# Editing a minibinder against a GrpB family protein

The target is a GrpB family protein from Gammaproteobacteria.

Target sequence: MRERSREQGMYIYPYNHDWPHDFQEEAKLIRSIYVGSIQLNHIGSTAVEGLCAKNCIDILGVVTNLEDVRENLQNLERIGYHHKGSYGIEGRAYFSKQKRKVHFHIFPVGHHAIRTHLGFVETMCANPSLVQKLNKLKTQLHSKYPQDKDAYQKEKAVFYAEIQKKL

Starting binder: MEEEEMKEEFLELLEDLGENPIDSEEIAEELYEILVKFGYKFSKKDLYEFFFKAYELAKESKDKEVKELLLIIAFFIWFFISAREEKE

Predicted structure:
């Protein structure tokens, strides 16, 4: 039985071999409706084989001219991508999709964030020892320090039990 | 605010880590502790500033251990960015 993702989306999962397939499905969907040229890359933690991560696919879109994204806002909305502007990063067009958690980041060619996102993934994929160190540190973080999410889950379970008792 | 004071300390520690190969593991542990306590509290703008800075310092570093520690810290910051962007 698949463990349900929690409302807050804070859980770390072991590397899921479906994540590359999830990216490919979303990239195919985006290409099918996107008018114009766009390069799509899998970035973020789910792009790094063996790395534990949140179940959220990060997609990097590279375009020649960021203005072309304006003509695609409705097309992207129709497949579930909600536009949030730059969302705090100058020169970015940012979209989120909630049903399959996807963060979609679009930058124009030459933007420094492109090299950062791609370079970071390449570096992690080339260094399995770093991946293992990160997995250990994420596990220690999740288990060692107080977690509002875990307290929230326990309180919610107690609340349900009390409601059922009153039936 | 505690998180505003921690922002300045975090940035200072990142610079110190980039410059101090001898103390690098100790400085990295301080950075981990700040992320554990304040990572969910930092603003998204601040987390992105930390991420770009950590990665740029890692690229500039000539010390392999310092470079590795900065990449690990950048990756942890990315975890908190993802969580923050999901909430907003």
């Amino acid at each position: 039985m698949r463990e349900r993702s929690r409302e807050q989306g804070m859980y770390i999962y072991p590397y899921n071999h479906d994540w590359p397939h999830d990216f490919q499905e979303e990239a195919k969907l985006i290409r099918s409706i996107y008018v114009g040229s766009i390069q799509l890359n899998h970035i973020g933690s789910t792009a790094v084989e063996g790395l534990c991560a949140k179940n959220c696919i990060d997609i990097l879109g590279v375009v020649t001219n960021l203005e072309d994204v304006r003509e695609n806002l409705q097309n992207l909305e129709r497949i579930g991508y909600h536009h949030k502007g730059s969302y705090g990063i100058e020169g970015r067009a940012y979209f989120s999709k909630q049903k399959r958690k996807v963060h979609f980041h679009i930058f124009p060619v030459g933007h420094h964030a492109i090299r950062t996102h791609l370079g970071f993934v390449e570096t992690m994929c080339a260094n399995p020892s770093l991946v293992q160190k990160l997995n250990k540190l994420k596990t220690q973080l999740h288990s060692k320090y107080p977690q509002d999410k875990d307290a929230y889950q326990k309180e919610k379970a107690v609340f349900y039990a009390e409601i059922q008792k009153k039936l | 605010m505690e998180e505003e004071e921690m922002k300045e300390e975090f940035l200072e520690l990142l610079e110190d880590l980039g410059e101090n190969p001898i103390d690098s593991e100790e400085i990295a542990e301080e950075l981990y502790e700040i992320l554990v306590k304040f990572g969910y509290k930092f603003s998204k703008k601040d987390l992105y500033e930390f991420f770009f800075k950590a990665y740029e310092l890692a690229k500039e570093s000539k010390d392999k251990e310092v470079k590795e520690l900065l990449l690990i810290i950048a990756f942890f910051i990315w975890f908190f960015i993802s969580a923050r962007e999901e909430k907003e």

All structures and binding effects described here come from computation rather than measurement.

## Round 1

The starting binder, the first template, receives Tyr32Leu, Tyr48Phe and Glu68Arg. Tyr32 has no steady partner, Tyr48 touches target Ile89 and hydrogen-bonds to target Arg92, and Glu68 pairs with target Lys133.

Predicted binding is greatly reduced, and no reliable pose emerges. Removing a hydroxyl and placing positive charge beside a lysine could both contribute.

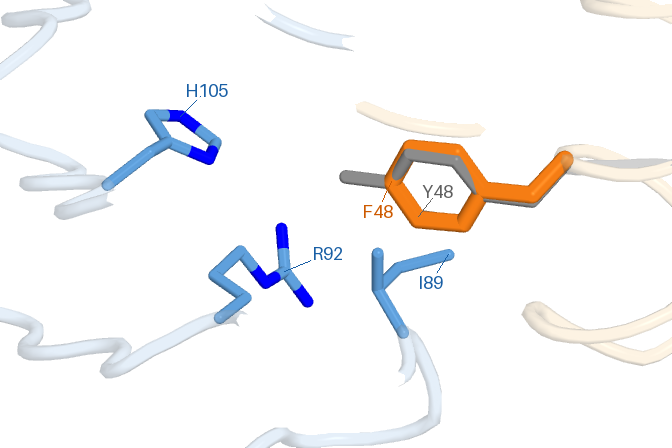
Tyr48Phe, overlaid on the template pose near target Ile89 and Arg92, with the old side chain gray, the new orange and target residues blue. In every panel, a dashed line is a polar contact in that particular model; only those that persist from model to model count as bonds in the text.

## Round 2

Phe51Tyr alters a contact with target Thr116, while Trp78Arg replaces a ring lying against target Gly44 and His117.

The pair is computed to be unfavorable. Its placement is uncertain, but added polarity may suit these packing sites poorly.

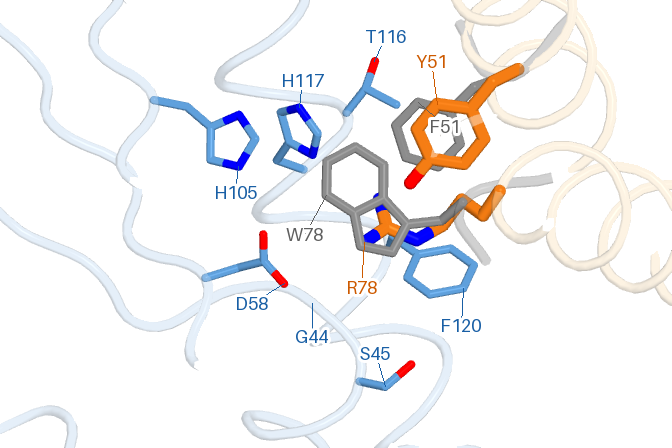
Trp78Arg and Phe51Tyr near target Gly44, Thr116 and His117.

## Round 3

Phe76Val shrinks a side chain touching target Leu134. Glu85Tyr removes an acid that rests on target Tyr87 and Tyr94 and pairs with target Arg92.

A much weaker binder is expected. No dependable complex results, though the missing salt bridge and smaller hydrophobic surface are plausible causes.

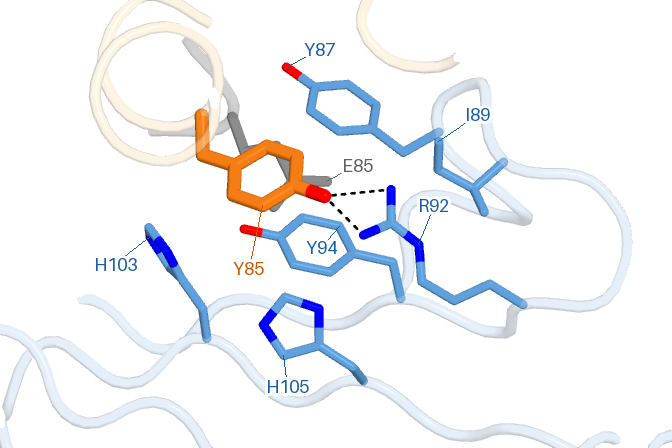
Glu85Tyr near target Tyr87, Arg92 and Tyr94.

## Round 4

Glu86Asp shortens an acid that forms salt bridges with target Lys54 and Lys101.

Predicted binding is improved, and this variant becomes the template. Asp86 keeps both bridges and adds a hydrogen bond to target His103, suggesting that the shorter chain positions its carboxylate better.

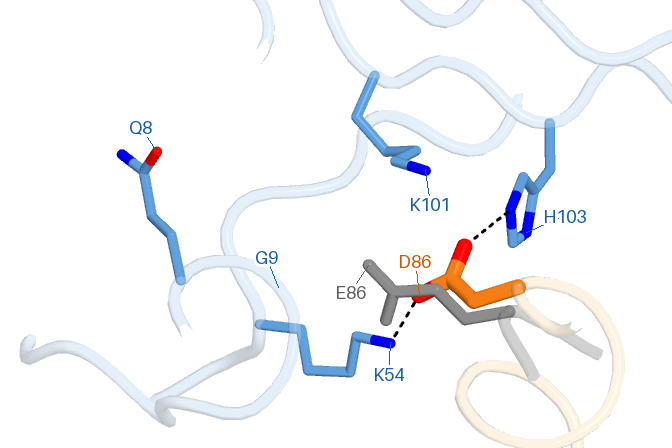
Glu86Asp near target Lys54, Lys101 and His103.

## Round 5

Glu29Ala changes a residue without steady contacts. Lys44Leu replaces a lysine that touches target Tyr87, bonds to its backbone and lies near target Arg92.

The edits are computed to be favorable, and both are kept. Leu44 retains the tyrosine packing, and in a shifted pose the binder's second helix engages: Ala29 meets target Tyr160, Glu25 meets target Ile163, and Tyr32 meets target Leu141 and Phe159. This added packing and relief of repulsion from target Arg92 may both help.

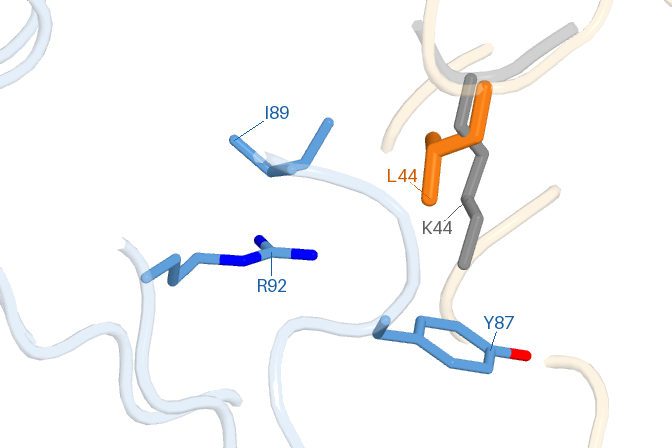
Lys44Leu near target Tyr87, Ile89 and Arg92.

## Round 6

Tyr32Glu, Lys59Arg and Arg84Pro come together. Tyr32 lies against target Leu141, Glu155 and Phe159, Lys59 sits near target Arg115, and Arg84 grazes target Tyr87.

Predicted binding is sharply reduced. Glu32 pairs with target Lys133, but the binder shifts and its second helix loses contacts with target Tyr152, Tyr160 and Ile163. Arg59 preserves a like-charge encounter, and proline may distort the fourth helix.

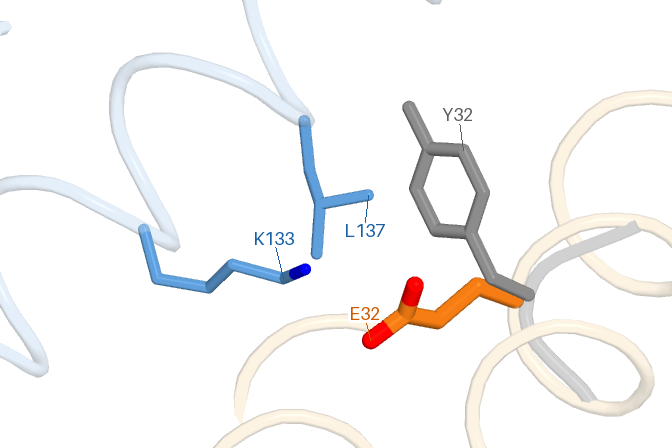
Tyr32Glu near target Lys133 and Leu137, with the template overlaid on the new pose.

## Round 7

The edits are Phe52Ala, Phe75Ala and Glu88Gln. Phe52 covers target His112, Ala113 and Thr116, Phe75 touches target Leu51 and Leu134, and Glu88 makes only glancing contacts.

Predicted binding is essentially unchanged, so the template stays. Ala52 scarcely reaches the target, Ala75 fits against target Phe120 and Leu134, and Gln88 hydrogen-bonds to target Tyr87. Neither ring appears essential, although gains could mask losses.

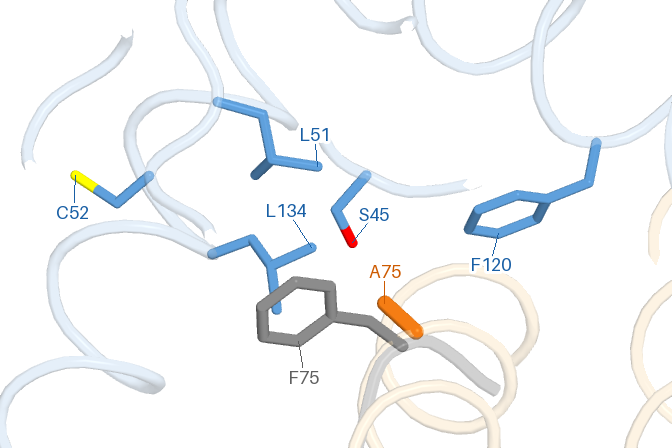
Phe75Ala near target Leu51, Phe120 and Leu134.

## Round 8

Tyr48His alone changes the third-helix residue that touches target Ile89 and hydrogen-bonds to target Arg92.

This is computed to be strongly unfavorable. His48 keeps the isoleucine contact but loses the bond, and the pose shifts, shedding second-helix contacts. Histidine probably cannot match the reach of the tyrosine hydroxyl, which phenylalanine also lacks in round 1.

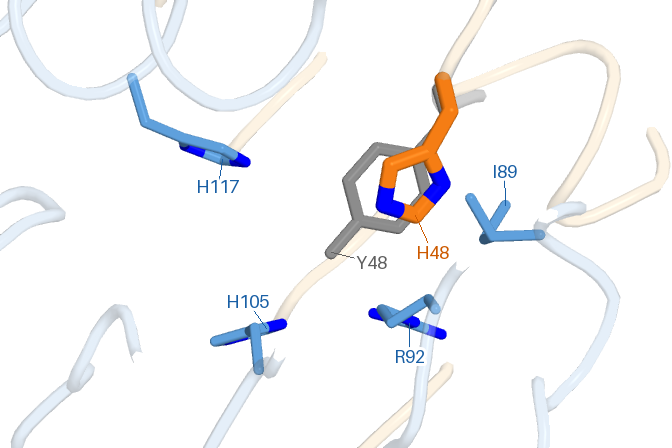
Tyr48His near target Ile89 and Arg92.

## Round 9

Phe51Val, Leu71Val and Phe75Lys alter the central interface. Phe51 touches target Thr116 and Phe120, Leu71 touches target Phe120, Thr123 and Leu130, and Phe75 touches target Leu51 and Leu134.

The variant is expected to be a far weaker binder and has no convincing pose. Smaller side chains may leave gaps, while lysine would bring charge into nonpolar surroundings.

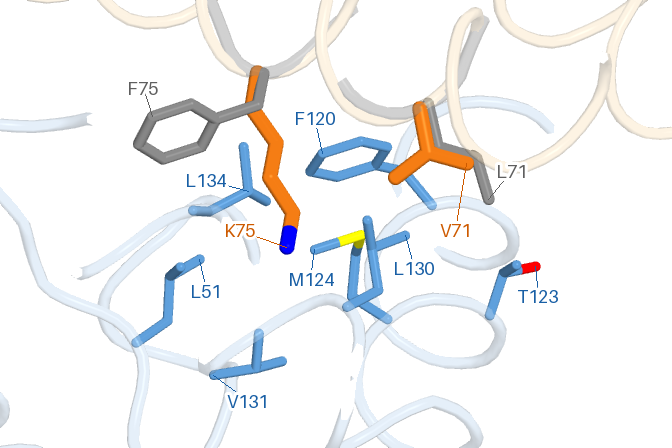
Phe75Lys and Leu71Val, overlaid on the template pose near target Phe120, Leu130 and Leu134.

## Round 10

Phe51Trp enlarges the ring against target Thr116 and Phe120. Asp86Tyr replaces the acid bonded to target Lys54 and His103.

Predicted binding is greatly reduced. Without a trustworthy pose, crowding and the loss of a salt bridge remain only possible explanations.

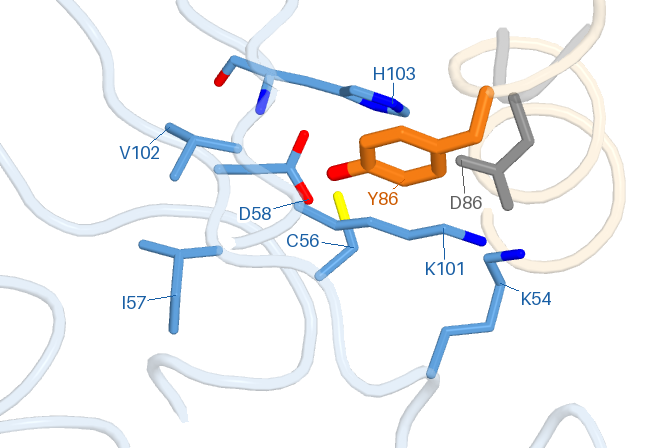
Asp86Tyr, overlaid on the template pose near target Lys54, Lys101 and His103.

## Round 11

Phe75Thr changes the contact with target Leu51 and Leu134. Glu85Lys reverses a charge that pairs with target Arg92 but also lies near target Asp58.

Together they are computed to be highly unfavorable, leaving the binder's position unresolved. Lysine may repel the arginine, and threonine's hydroxyl may be a poor match for the leucines.

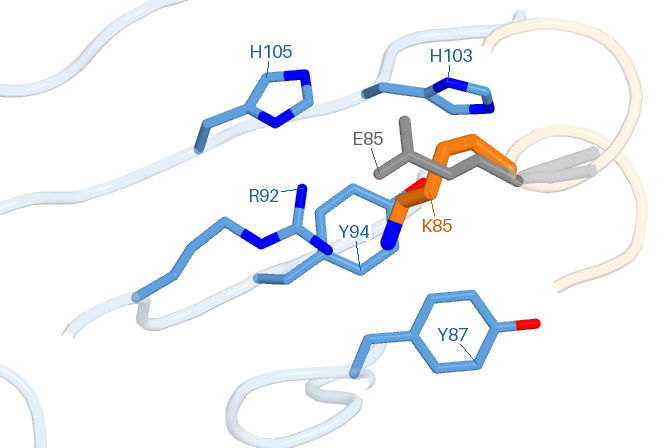
Glu85Lys, overlaid on the template pose near target Tyr87, Arg92 and Tyr94.

## Round 12

Tyr40Leu and Tyr55Met accompany a repeat of Phe75Ala. Tyr40 brushes target Ser143, Tyr55 lies on target Thr116, Gly119 and Phe120, and Phe75 meets target Leu51 and Leu134.

A stronger binder is expected, and all three edits enter the template. Leu40 reaches target Met10, Met55 touches target Thr116 and Phe120, and Ala75 sits against target Phe120 and Leu134. Binder Phe76 and Phe79 gain packing, although Tyr32 and Glu33 lose some contacts. Reduced bulk may let neighboring side chains settle closer.

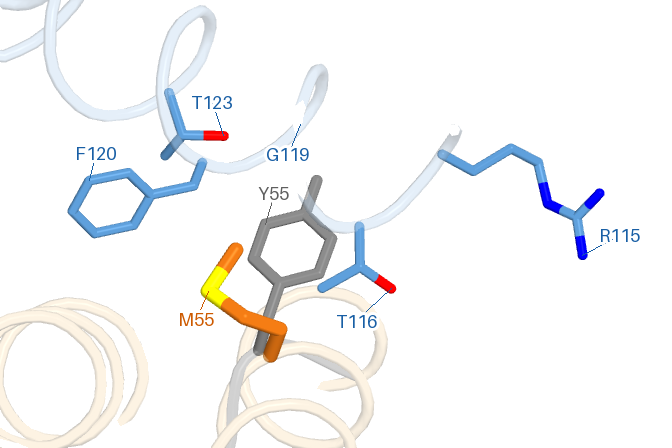
Tyr55Met near target Thr116, Gly119 and Phe120.

## Round 13

Next come Val36Ala, Phe52Gly and Ser82Thr. Val36 makes a backbone hydrogen bond with target Tyr145, Phe52 covers target His112, Ala113 and Thr116, and Ser82 touches target Lys54.

Predicted binding is reduced. The pose moves, Ala36 has no steady partner, and the other two sites make only faint contact. Glycine may also loosen the third helix.

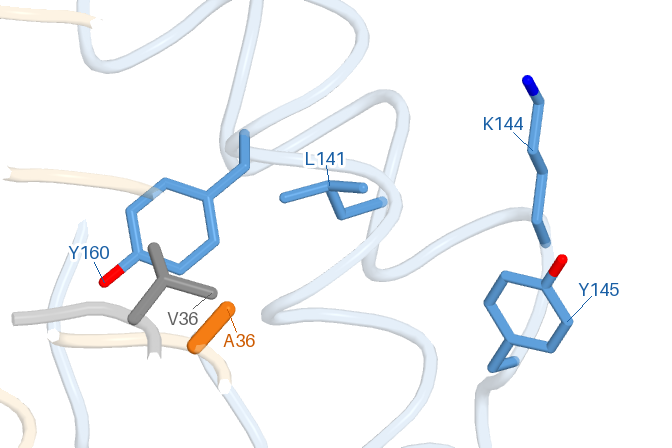
Val36Ala near target Leu141, Lys144 and Tyr145.

## Round 14

Glu25Pro changes a residue now lacking steady contacts, and Phe52Ala again removes the ring over target His112, Ala113 and Thr116.

The combination is computed to be favorable and becomes the template. Pro25 rests on target Tyr160 and Gln164, while binder Glu26 and Glu33 gain hydrogen bonds to target Tyr160 and Gln153, respectively. Ala52 makes little contact. Better seating of the second helix may explain the gain, though neither edit is tested alone.

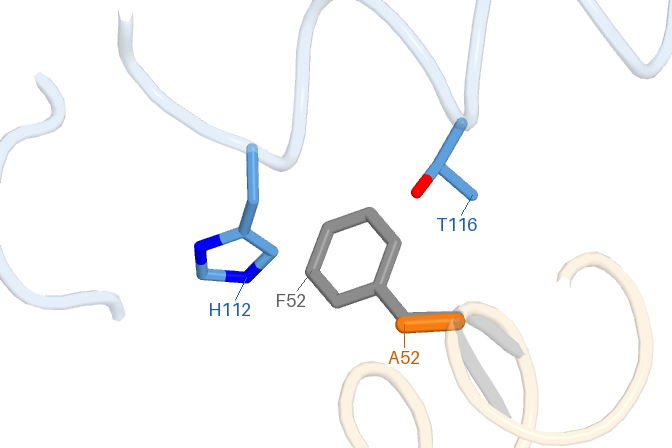
Phe52Ala near target His112 and Thr116, with the previous template overlaid on the new pose.

## Round 15

Tyr32Leu, now by itself, replaces the ring against target Glu155 and Phe159.

The result is expected to be a weaker binder. Leu32 touches target Phe159 and Ile163, but binder Pro25 and Ala29 lose some packing. The broad ring probably helps hold their helix in register.

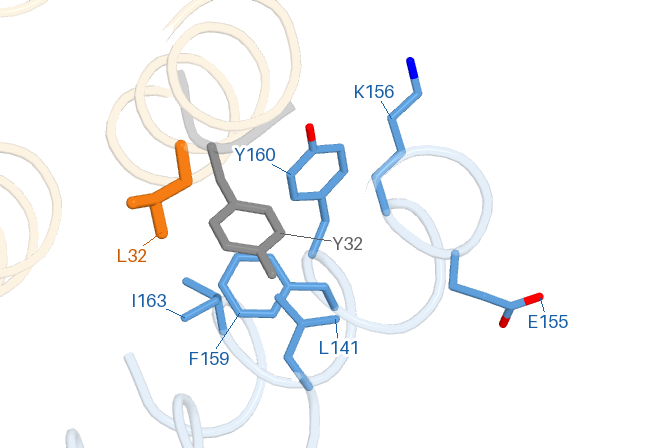
Tyr32Leu near target Glu155, Phe159 and Ile163.

## Round 16

Pro21Gly and Phe51Met join Tyr32Leu. Pro21 has no regular partner, Tyr32 touches target Glu155 and Phe159, and Phe51 touches target Thr116 and Phe120.

Predicted binding is reduced. Met51 keeps both partners, but the pose shifts, Gly21 and Leu32 lack steady contacts, and binder Pro25 and Glu26 leave target Tyr160. A new salt bridge from Glu68 to target Lys133 apparently cannot compensate.

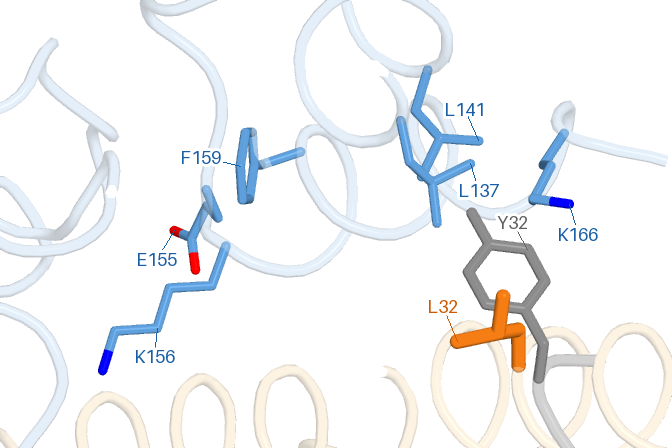
Tyr32Leu near target Leu141, Glu155 and Phe159.

## Round 17

Leu44Phe, Trp78Gln and Glu88Tyr are combined. Leu44 touches target Tyr87, Trp78 lies against target Gly44, Asp58 and His117, and Glu88 hydrogen-bonds to target Lys84 and Tyr87.

The set is computed to be unfavorable. Phe44 adds contact with target Ile89 and Gln78 bonds to target Ser45, but the tryptophan packing disappears, as do hydrogen bonds from binder positions 86 and 88. These losses seem to outweigh the gains.

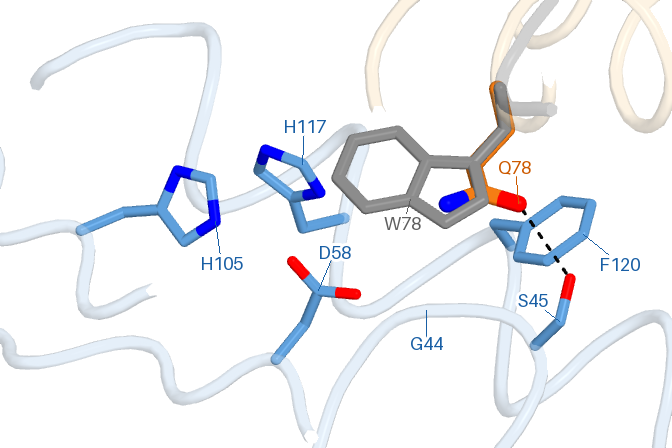
Trp78Gln near target Gly44, Ser45, Asp58 and His117.

## What the target wants from a binder

The best design is the template from round 14: MEEEEMKEEFLELLEDLGENPIDSPEIAAELYEILVKFGLKFSLKDLYEFFAKAMELAKESKDKEVKELLLIIAAFIWFFISAREDKE

It carries Glu25Pro, Glu29Ala, Tyr40Leu, Lys44Leu, Phe52Ala, Tyr55Met, Phe75Ala and Glu86Asp. Its interface is modelled with confidence, and predicted binding is greatly improved over the start.

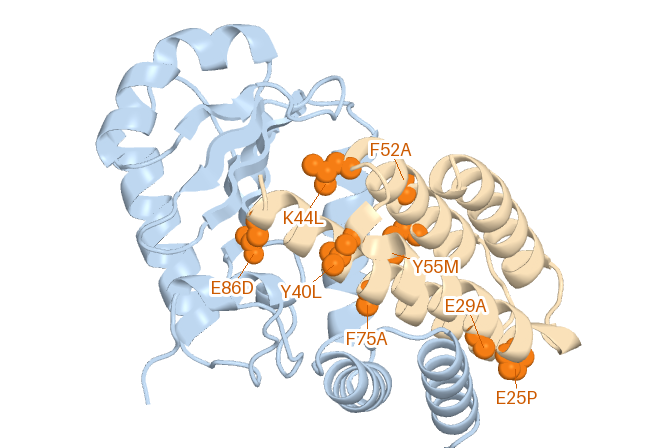
The final complex, with the target pale blue, the binder pale orange and side chains that differ from the start as orange spheres.

The predictions favor a hydrophobic center, with binder Phe51, Met55, Leu71, Ile72 and Phe76 covering the surface around target Phe120, Leu130 and Leu134, and binder Trp78 and Phe79 extending the packing. Bulk is not needed everywhere, as alanine serves at binder positions 52 and 75.

Polar contacts appear to depend on reach and charge. Binder Tyr48 and Glu85 engage target Arg92, and a short acid at binder position 86 suits target Lys54, Lys101 and His103. Along the second helix, compact residues at 25 and 29 and tyrosine at 32 are favored against target Phe159 and Tyr160.

Single edits argue most directly against replacing binder Tyr48 or Tyr32. Combined edits suggest, less conclusively, avoiding charge in the hydrophobic center, loss of the acids at binder positions 85 and 86, and helix-disrupting residues at 52 and 84.